# Antibody replacements against an RCK C-terminal domain-containing protein

The target is an RCK C-terminal domain-containing protein from Actinomycetes.

Target sequence: MKSGRRIGVVAHRDGDIDLIVSKLEDPDACAAQVALTTDEAAVLANLLGAPQLVSRLNDDHRDMPGITTRQLPISDDSPYSGRTLGETQMRTRTKVSIVAVMRAGQLSPSPGPDFTFTAGDLLVVVGTPDGLDAAAKILTHG

Starting antibody Fv, numbered sequentially along each chain: VH: QVQLQQSGAELMKPGASVKISCKATGYDVADYQMAWVKQRPGHGLEWIGEIVAEFDLINYNEKFKGKATFTADTSSNTAYMQLSSLTSEDSAVYYCARGGDGDSGFEYWGQGTTLTVSS VL: DIQMTQTTSSLSASLGDRVTISCRASQDIIKNLNWYQQKPDGTVKLLIYYASYLLSGVPSRFSGSGSGTDYSLTISNLEQEDIATYFCQQDFSLSDTFGGGTKLEIK

The predicted pose of the binder on its target:
């Protein structure tokens, strides 16, 4: 780490994960240990990975004024949890493109219309601000 | 059955305006995009833009900003495109088209409206 | 804007032939590519979306393939009703664009 701290991950057989952070003054000493369930670890992986992808996509779109990139989650109560990308009609209703999905830290680039969402997915979407606002409403309310 | 029925052919003078209609049946015109496409003789298809009435989203091809104006009337279930300040370059067949149910491309097309602009 | 190029403007083939129509994008469109058929009477139909998905009701002799900048439409076992002009279209960018079209004739 830039700070000089070391970070470690201990994976258990039941899928639980311990996140371990060293002390700044002594990298071999434990400053914090955080137990994560499998689901909590998946959410953390998405949160760590998604901003880097968004930064790269914004760099790639610098020649396309009025276009930006946003992260939109599939919540537990989203009407699209368990349903496909095509069923959102996202492009047809908002002109927004879903260019990637982050699931448990894994990137699925260029998802097709048959891609099935699950709760906890983090969608990387590209469009105009108004289109992205509409996309967020669709994913929340249907 | 989803169907798009366009208004009839138009013969117009330069400088005039024209309004082409696209009546939708089988669905609510507000719920889906309505795109407009131009085809000049000997040319390919050219996307003019789209309206999504549900979200008040209107996107114009930059080439047609100031030329084309889109509206939708939910009470008559009809979309409209107005073309202003007509020139001979506006002579074409104009199509309305709707995106598909599975977020496919333009699955449904109107029959086309021929516009002739002559002095 | 993303330019879509169909270098072949006209193509002649015999009934029963396999025909391939090419389409090239000026940049990567990540399979956001649709194929349309326009009959001589002006009727336009969607055949293929997302590069390779066959629209319901379209004959299985039509197929699409490609990725990146290079895409193709294949018609196997060509039939008389396939006389038409075929257009590719990208819907990746905010501003959709069509290729110039490929006119297919039966000799």
């Amino acid at each position: 780490m830039k700070s000089g701290r070391r970070i470690g991950v201990v994976a258990h057989r039941d899928g639980d994960i311990d996140l371990i952070v060293s002390k700044l003054e002594d990298p071999d000493a434990c400053a914090a240990q955080v137990a994560l369930t499998t689901d909590e670890a998946a959410v953390l992986a998405n949160l760590l990975g998604a901003p880097q992808l968004v930064s790269r996509l914004n760099d790639d779109h610098r020649d396309m004024p009025g276009i930006t990139t946003r992260q939109l989650p599939i919540s537990d109560d989203s009407p699209y949890s368990g349903r496909t990308l095509g069923e959102t009609q996202m492009r047809t209703r908002t002109k927004v493109s879903i260019v990637a999905v982050m699931r448990a830290g894994q990137l699925s680039p260029s998802p097709g219309p048959d891609f099935t969402f699950t709760a906890g997915d983090l969608l990387v979407v590209v469009g105009t601000p108004d289109g992205l606002d509409a996309a967020a409403k669709i994913l929340t309310h249907g | 059955q989803v169907q798009l029925q366009q208004s009839g052919a138009e013969l117009m003078k330069p400088g005039a305006s024209v309004k082409i209609s696209c009546k939708a049946t089988g669905y609510d015109v507000a719920d889906y995009q309505m795109a407009w496409v131009k085809q000049r003789p000997g040319h390919g298809l050219e996307w003019i833009g789209e309206i999504v009435a549900e979200f008040d989203l209107i996107n114009y091809n930059e080439k047609f900003k100031g030329k084309a104006t889109f509206t939708a009337d939910t009470s008559s279930n009809t979309a409209y495109m107005q073309l202003s300040s007509l020139t001979s370059e506006d002579s074409a067949v104009y199509y309305c088209a709707r995106g598909g149910d599975g977020d496919s491309g333009f699955e449904y097309w109107g029959q086309g409206t021929t516009l002739t602009v002559s002095s | 804007d993303i330019q879509m190029t169909q270098t072949t403007s006209s193509l002649s083939a015999s009934l029963g032939d396999r025909v391939t129509i090419s389409c090239r994008a000026s940049q990567d469109i990540i399979k956001n590519l649709n194929w349309y058929q326009q009959k001589p009477d002006g009727t336009v139909k969607l055949l293929i979306y997302y590069a390779s998905y066959l629209l319901s009701g379209v004959p299985s002799r039509f197929s699409g393939s490609g990725s990146g900048t290079d895409y193709s439409l294949t018609i196997s076992n060509l039939e008389q009703e396939d006389i038409a002009t075929y257009f590719c279209q990208q819907d990746f960018s905010l501003s959709d664009t069509f290729g110039g079209g490929t006119k297919l004739e039966i000799k």

All structures and binding effects here are computed predictions, not measurements.

## Heavy-chain p.Phe55Trp and p.Gly100Leu

Q: Heavy-chain Phe55 rests against target Arg93, Ala134 and Ile138, while Gly100 grazes target Thr92. Could p.Phe55Trp with p.Gly100Leu tighten the hold?

A: No, the predicted hold is far looser. No reliable bound structure emerges. Either larger side chain might crowd the interface.

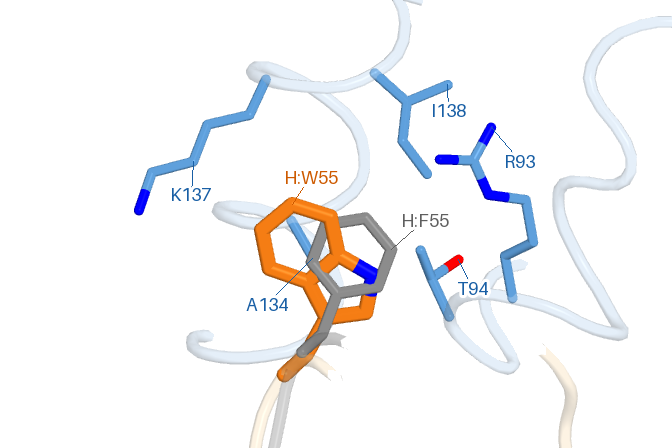
Heavy-chain p.Phe55Trp near target Arg93, Ala134 and Ile138, with the old side chain gray, the new one orange and target residues blue. Here and below, any dashes link polar atoms that lie close in one sampled model; the description keeps to bonds found in a majority of the models.

## Heavy-chain p.Glu50Gln

Q: Heavy-chain Glu50 forms a salt bridge with target Lys95. Is p.Glu50Gln likely to reinforce the interaction?

A: No, it is likely left as is. Neutral Gln50 loses the bridge but still lies against Lys95, suggesting that this position needs no charge. The starting design stays the running best.

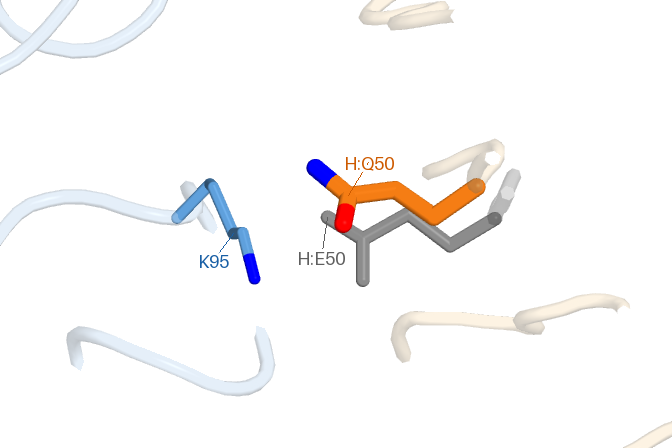
Heavy-chain p.Glu50Gln beside target Lys95.

## Heavy-chain p.Phe55Gly and light-chain p.Leu94Ile

Q: Heavy-chain Phe55 covers target Arg93, Ala134 and Ile138, and light-chain Leu94 meets target Ile67, Lys95 and Thr128. How does combining p.Phe55Gly and p.Leu94Ile compare with the running best?

A: It probably underperforms by a wide margin, and its placement is uncertain. Glycine removes the aromatic ring, while isoleucine branches nearer the backbone. Either could spoil the packing.

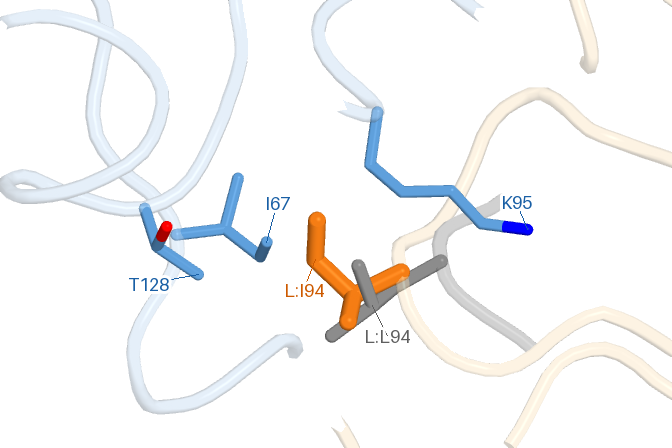
Light-chain p.Leu94Ile with target Ile67, Lys95 and Thr128.

## Heavy-chain p.Asn59His and light-chain p.Phe92His

Q: Heavy-chain Asn59 only brushes target Lys95, as light-chain Phe92 does target Arg91 and Ser97. Do p.Asn59His and p.Phe92His favour binding or disfavour it?

A: They favour it in the prediction, and this mutant becomes the running best. His59 settles against Lys95, while His92 barely reaches Arg91. A ring alongside the lysine may improve packing, though neither replacement is tested alone.

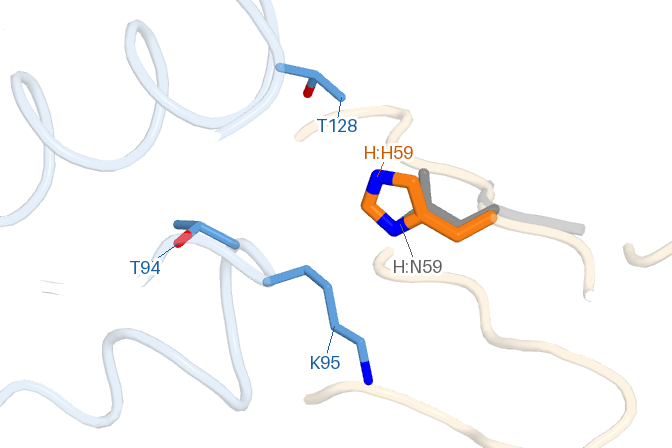
Heavy-chain p.Asn59His near target Thr94, Lys95 and Thr128.

## Heavy-chain p.Phe55Val

Q: In the running best, heavy-chain Phe55 lies on target Ala134 and Ile138. Does p.Phe55Val weaken or strengthen binding?

A: It weakens predicted binding. Val55 touches Ala134 but misses Ile138, and heavy-chain Val52 and Glu54 lose contact with target Arg93. Phenylalanine seems the right size to span this hydrophobic helix surface and steady its own loop, CDR-H2.

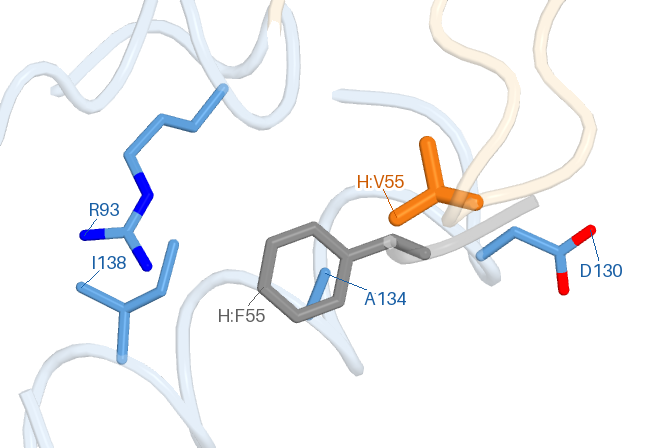
Heavy-chain p.Phe55Val with target Arg93, Ala134 and Ile138.

## Light-chain p.Ile30Asn and p.Tyr53Val

Q: Light-chain Ile30 contacts target Ser110, while Tyr53 lies against target Pro113 and Asp114, hydrogen-bonding to the latter. Up, down or flat: binding after p.Ile30Asn and p.Tyr53Val?

A: Flat, as modelled, so neither is kept. Asn30 only skims Ser110 and Val53 makes no lasting contact, while heavy-chain Phe55 regains target Arg93. These light-chain contacts probably contribute little.

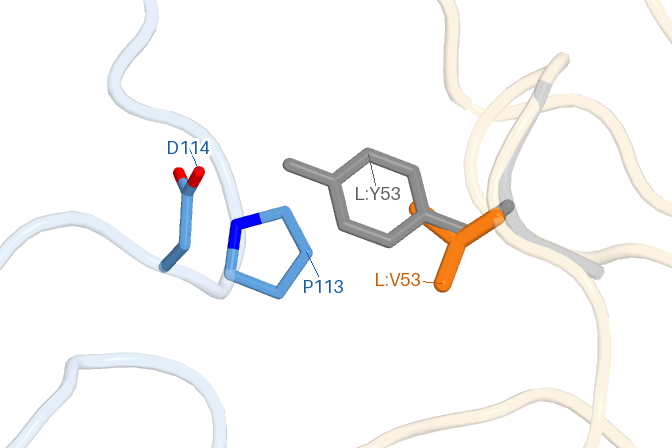
Light-chain p.Tyr53Val near target Pro113 and Asp114.

## Heavy-chain p.Asp103Leu and light-chain p.Ile30Arg

Q: Heavy-chain Asp103, in CDR-H3, sits against target Gly86, Gln89 and Arg91, hydrogen-bonding to the Arg91 and Thr92 backbone and the Thr92 side chain. Light-chain Ile30 touches target Ser110. Could p.Asp103Leu with p.Ile30Arg give a tighter hold?

A: No, a much looser hold is predicted, with no dependable complex. Leucine's side chain cannot make aspartate's hydrogen bonds, a plausible cause, although Arg30 may also contribute.

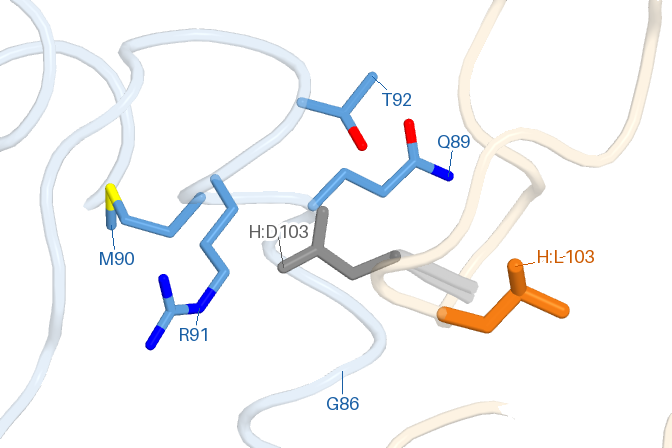
Heavy-chain p.Asp103Leu with target Gln89, Arg91 and Thr92.

## Heavy-chain p.Asp103Ser and light-chain p.Tyr49Arg

Q: Heavy-chain Asp103 hydrogen-bonds to target Arg91 and Thr92, while light-chain framework residue Tyr49 grazes target Pro113. Are p.Asp103Ser and p.Tyr49Arg likely to reinforce the interaction?

A: No, it is likely undermined severely, and the binder cannot be placed reliably. Serine is polar, but perhaps too short and lacking the charge to stand in for aspartate. Arg49's share is unknown.

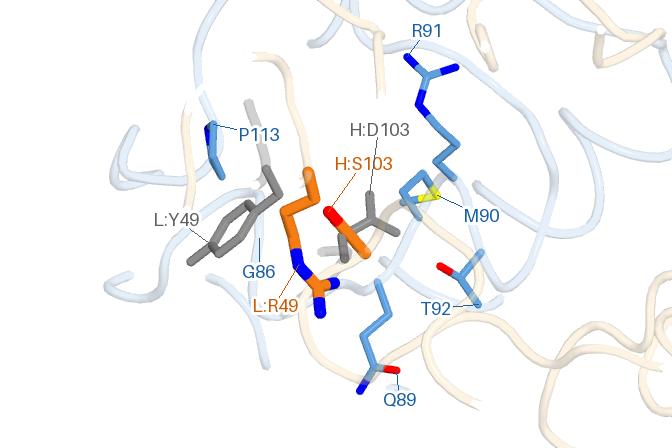
Heavy-chain p.Asp103Ser and light-chain p.Tyr49Arg with target Arg91, Thr92 and Pro113.

## Heavy-chain p.Gly105Asp

Q: Heavy-chain Gly105, in CDR-H3, makes no consistent contact with the target. How does p.Gly105Asp compare with the running best?

A: It probably outperforms it, and is carried forward. Asp105 forms a salt bridge with target Arg91, and heavy-chain Asp103 gains a backbone hydrogen bond to that arginine, while light-chain Asn32 and Asp91 lose their hydrogen bonds to it. The added charge plausibly suits this basic patch, and replacing glycine may also stiffen the loop.

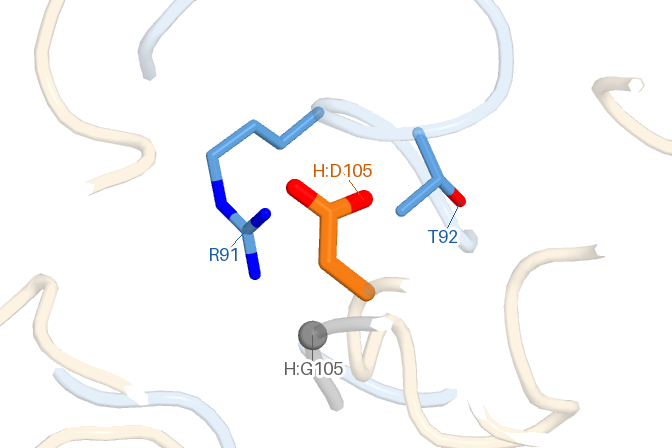
Heavy-chain p.Gly105Asp beside target Arg91 and Thr92.

## Heavy-chain p.Asp103Leu

Q: Heavy-chain Asp103 still nestles against target Gly86 and Gln89 and hydrogen-bonds to target Arg91 and Thr92. With Asp105 nearby, does p.Asp103Leu alone favour binding or disfavour it?

A: It strongly disfavours predicted binding, leaving no trustworthy bound arrangement. This time leucine is solely responsible. A similar shape apparently cannot substitute for a carboxylate facing the target's backbone.

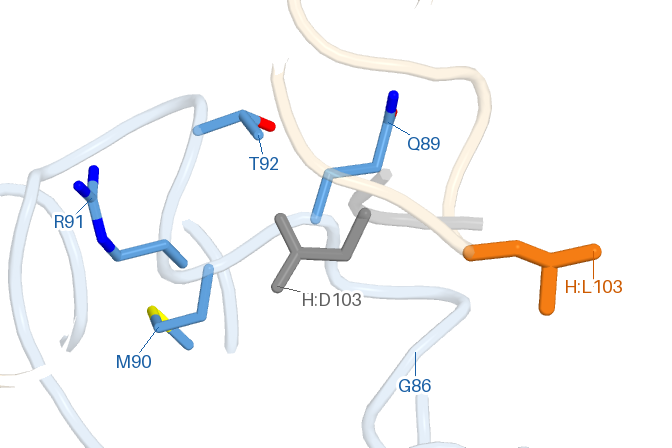
Heavy-chain p.Asp103Leu near target Gly86, Arg91 and Thr92.

## Heavy-chain p.Gln33Leu and p.Asp105Gly

Q: Heavy-chain Gln33 leans on target Thr92, and Asp105 pairs with target Arg91. Do p.Gln33Leu and p.Asp105Gly weaken or strengthen binding?

A: They weaken it in the model. Leu33 keeps the Thr92 contact and adds a hydrogen bond between their backbones, but Gly105 loses the salt bridge, and heavy-chain Asp103 slips off target Gly86 and Gln89. Undoing the earlier gain at 105 could explain this, leaving Leu33's effect unresolved.

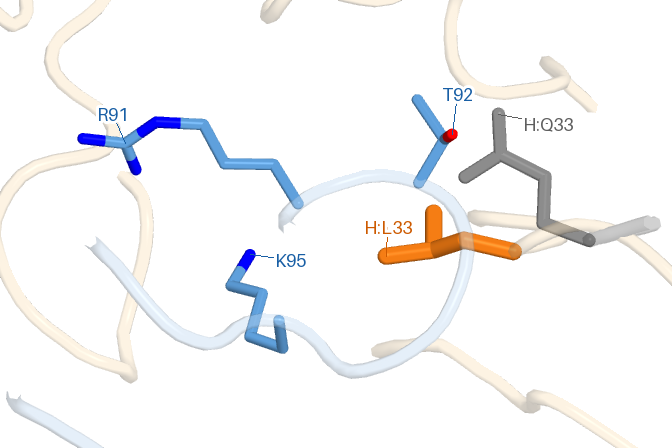
Heavy-chain p.Gln33Leu with target Arg91, Thr92 and Lys95.

## Heavy-chain p.Glu54Leu and light-chain p.Leu94Met

Q: Heavy-chain Glu54 makes a salt bridge with target Arg93. Light-chain Leu94 touches target Ile67 and Lys95, with a backbone hydrogen bond to the lysine. Up, down or flat: binding after p.Glu54Leu and p.Leu94Met?

A: Flat, by prediction, and the running best stands. Met94 preserves leucine's contacts, as a flexible hydrophobic side chain might. Leu54 hardly touches Arg93, and heavy-chain Asp105 and light-chain Asp91 lose their salt bridges to target Arg91. These charge pairs appear dispensable here.

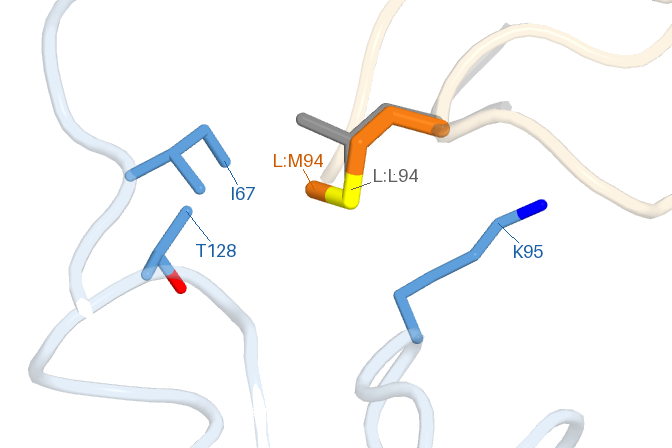
Light-chain p.Leu94Met with target Ile67, Lys95 and Thr128.

## Heavy-chain p.Asp103Glu

Q: Heavy-chain Asp103 hydrogen-bonds to the backbone of target Arg91 and Thr92, and to the Thr92 side chain. Could p.Asp103Glu tighten the hold?

A: No, the computed hold is far looser. Glu103 reaches target Leu85, hydrogen-bonds to the backbone of Gly86, Met90 and Arg91, and takes over heavy-chain Asp105's salt bridge with Arg91. Yet its bonds to Thr92 vanish. The extra methylene probably misplaces the carboxylate, so geometry seems to matter as well as charge.

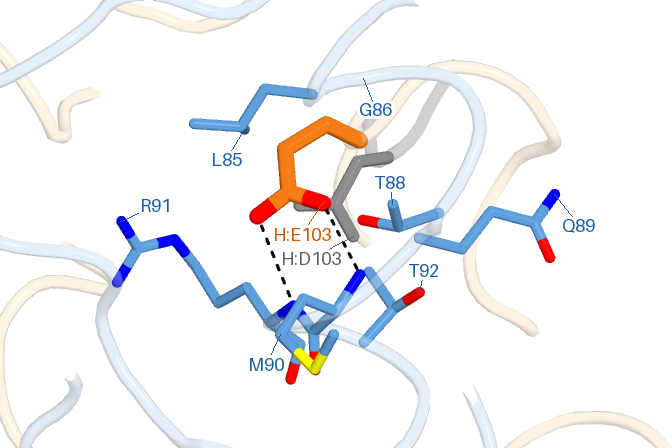
Heavy-chain p.Asp103Glu among target Leu85, Gly86, Met90, Arg91 and Thr92.

## Heavy-chain p.Glu50Gln and light-chain p.Ser93Gly

Q: Heavy-chain Glu50 forms a salt bridge with target Lys95, which light-chain Ser93 just brushes. Are p.Glu50Gln and p.Ser93Gly likely to reinforce the interaction?

A: Yes, it is likely reinforced, giving a new running best. Gln50 stays against Lys95 and hydrogen-bonds to the backbone of target Thr92, while Gly93 grazes target Arg91 and Lys95. Heavy-chain Asp103 and Asp105 now pack against Thr92, though the salt bridges to Arg91 disappear.

Glutamine's amide can donate a hydrogen bond that a carboxylate cannot. However, p.Glu50Gln alone made no difference earlier, so the gain may depend on Gly93 or the intervening replacements.

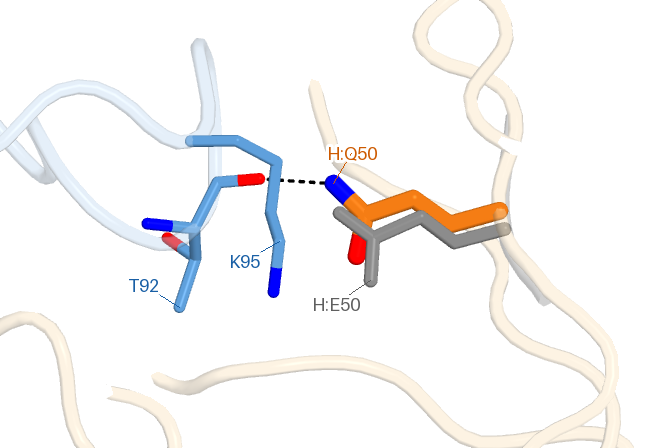
Heavy-chain p.Glu50Gln with target Thr92 and Lys95.

## The overall best design

The final design carries heavy-chain p.Glu50Gln, p.Asn59His and p.Gly105Asp, plus light-chain p.Phe92His and p.Ser93Gly. It is predicted to bind far better than the starting design, with a confidently modelled interface.

Final sequence: VH: QVQLQQSGAELMKPGASVKISCKATGYDVADYQMAWVKQRPGHGLEWIGQIVAEFDLIHYNEKFKGKATFTADTSSNTAYMQLSSLTSEDSAVYYCARGGDGDSDFEYWGQGTTLTVSS VL: DIQMTQTTSSLSASLGDRVTISCRASQDIIKNLNWYQQKPDGTVKLLIYYASYLLSGVPSRFSGSGSGTDYSLTISNLEQEDIATYFCQQDHGLSDTFGGGTKLEIK

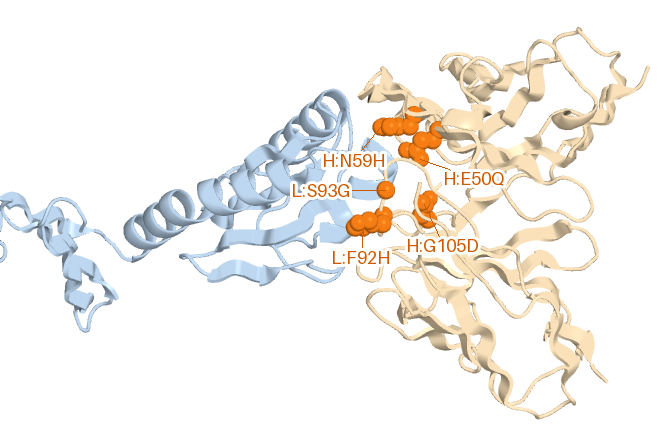
The whole final complex, with the target pale blue, the binder pale orange and side chains that differ from the start as orange spheres.

## What this target wants from a binder

The predictions favour a grip centred on target Gln89 through Lys95. Heavy-chain 103 needs aspartate's short carboxylate, aimed at target Arg91 and Thr92. Heavy-chain 55 prefers phenylalanine across target Ala134 and Ile138. Aspartate is favoured over glycine at heavy-chain 105, even though its salt bridge comes and goes.

Around target Lys95, the favoured combination is heavy-chain Gln50 and His59 with light-chain Gly93 and the retained Asp96 salt bridge, plus light-chain His92 beside target Arg91. Their individual contributions remain uncertain. Light-chain 94 suits leucine or methionine against target Ile67, while heavy-chain 54 and light-chain 30 and 53 appear more forgiving.

The predictions argue against leucine or glutamate at heavy-chain 103 and valine at heavy-chain 55. Serine at 103, and glycine or tryptophan at 55, are also suspect, though seen only in paired replacements. Above all, avoid trading the hydrogen bonds to target Thr92 for an extra salt bridge.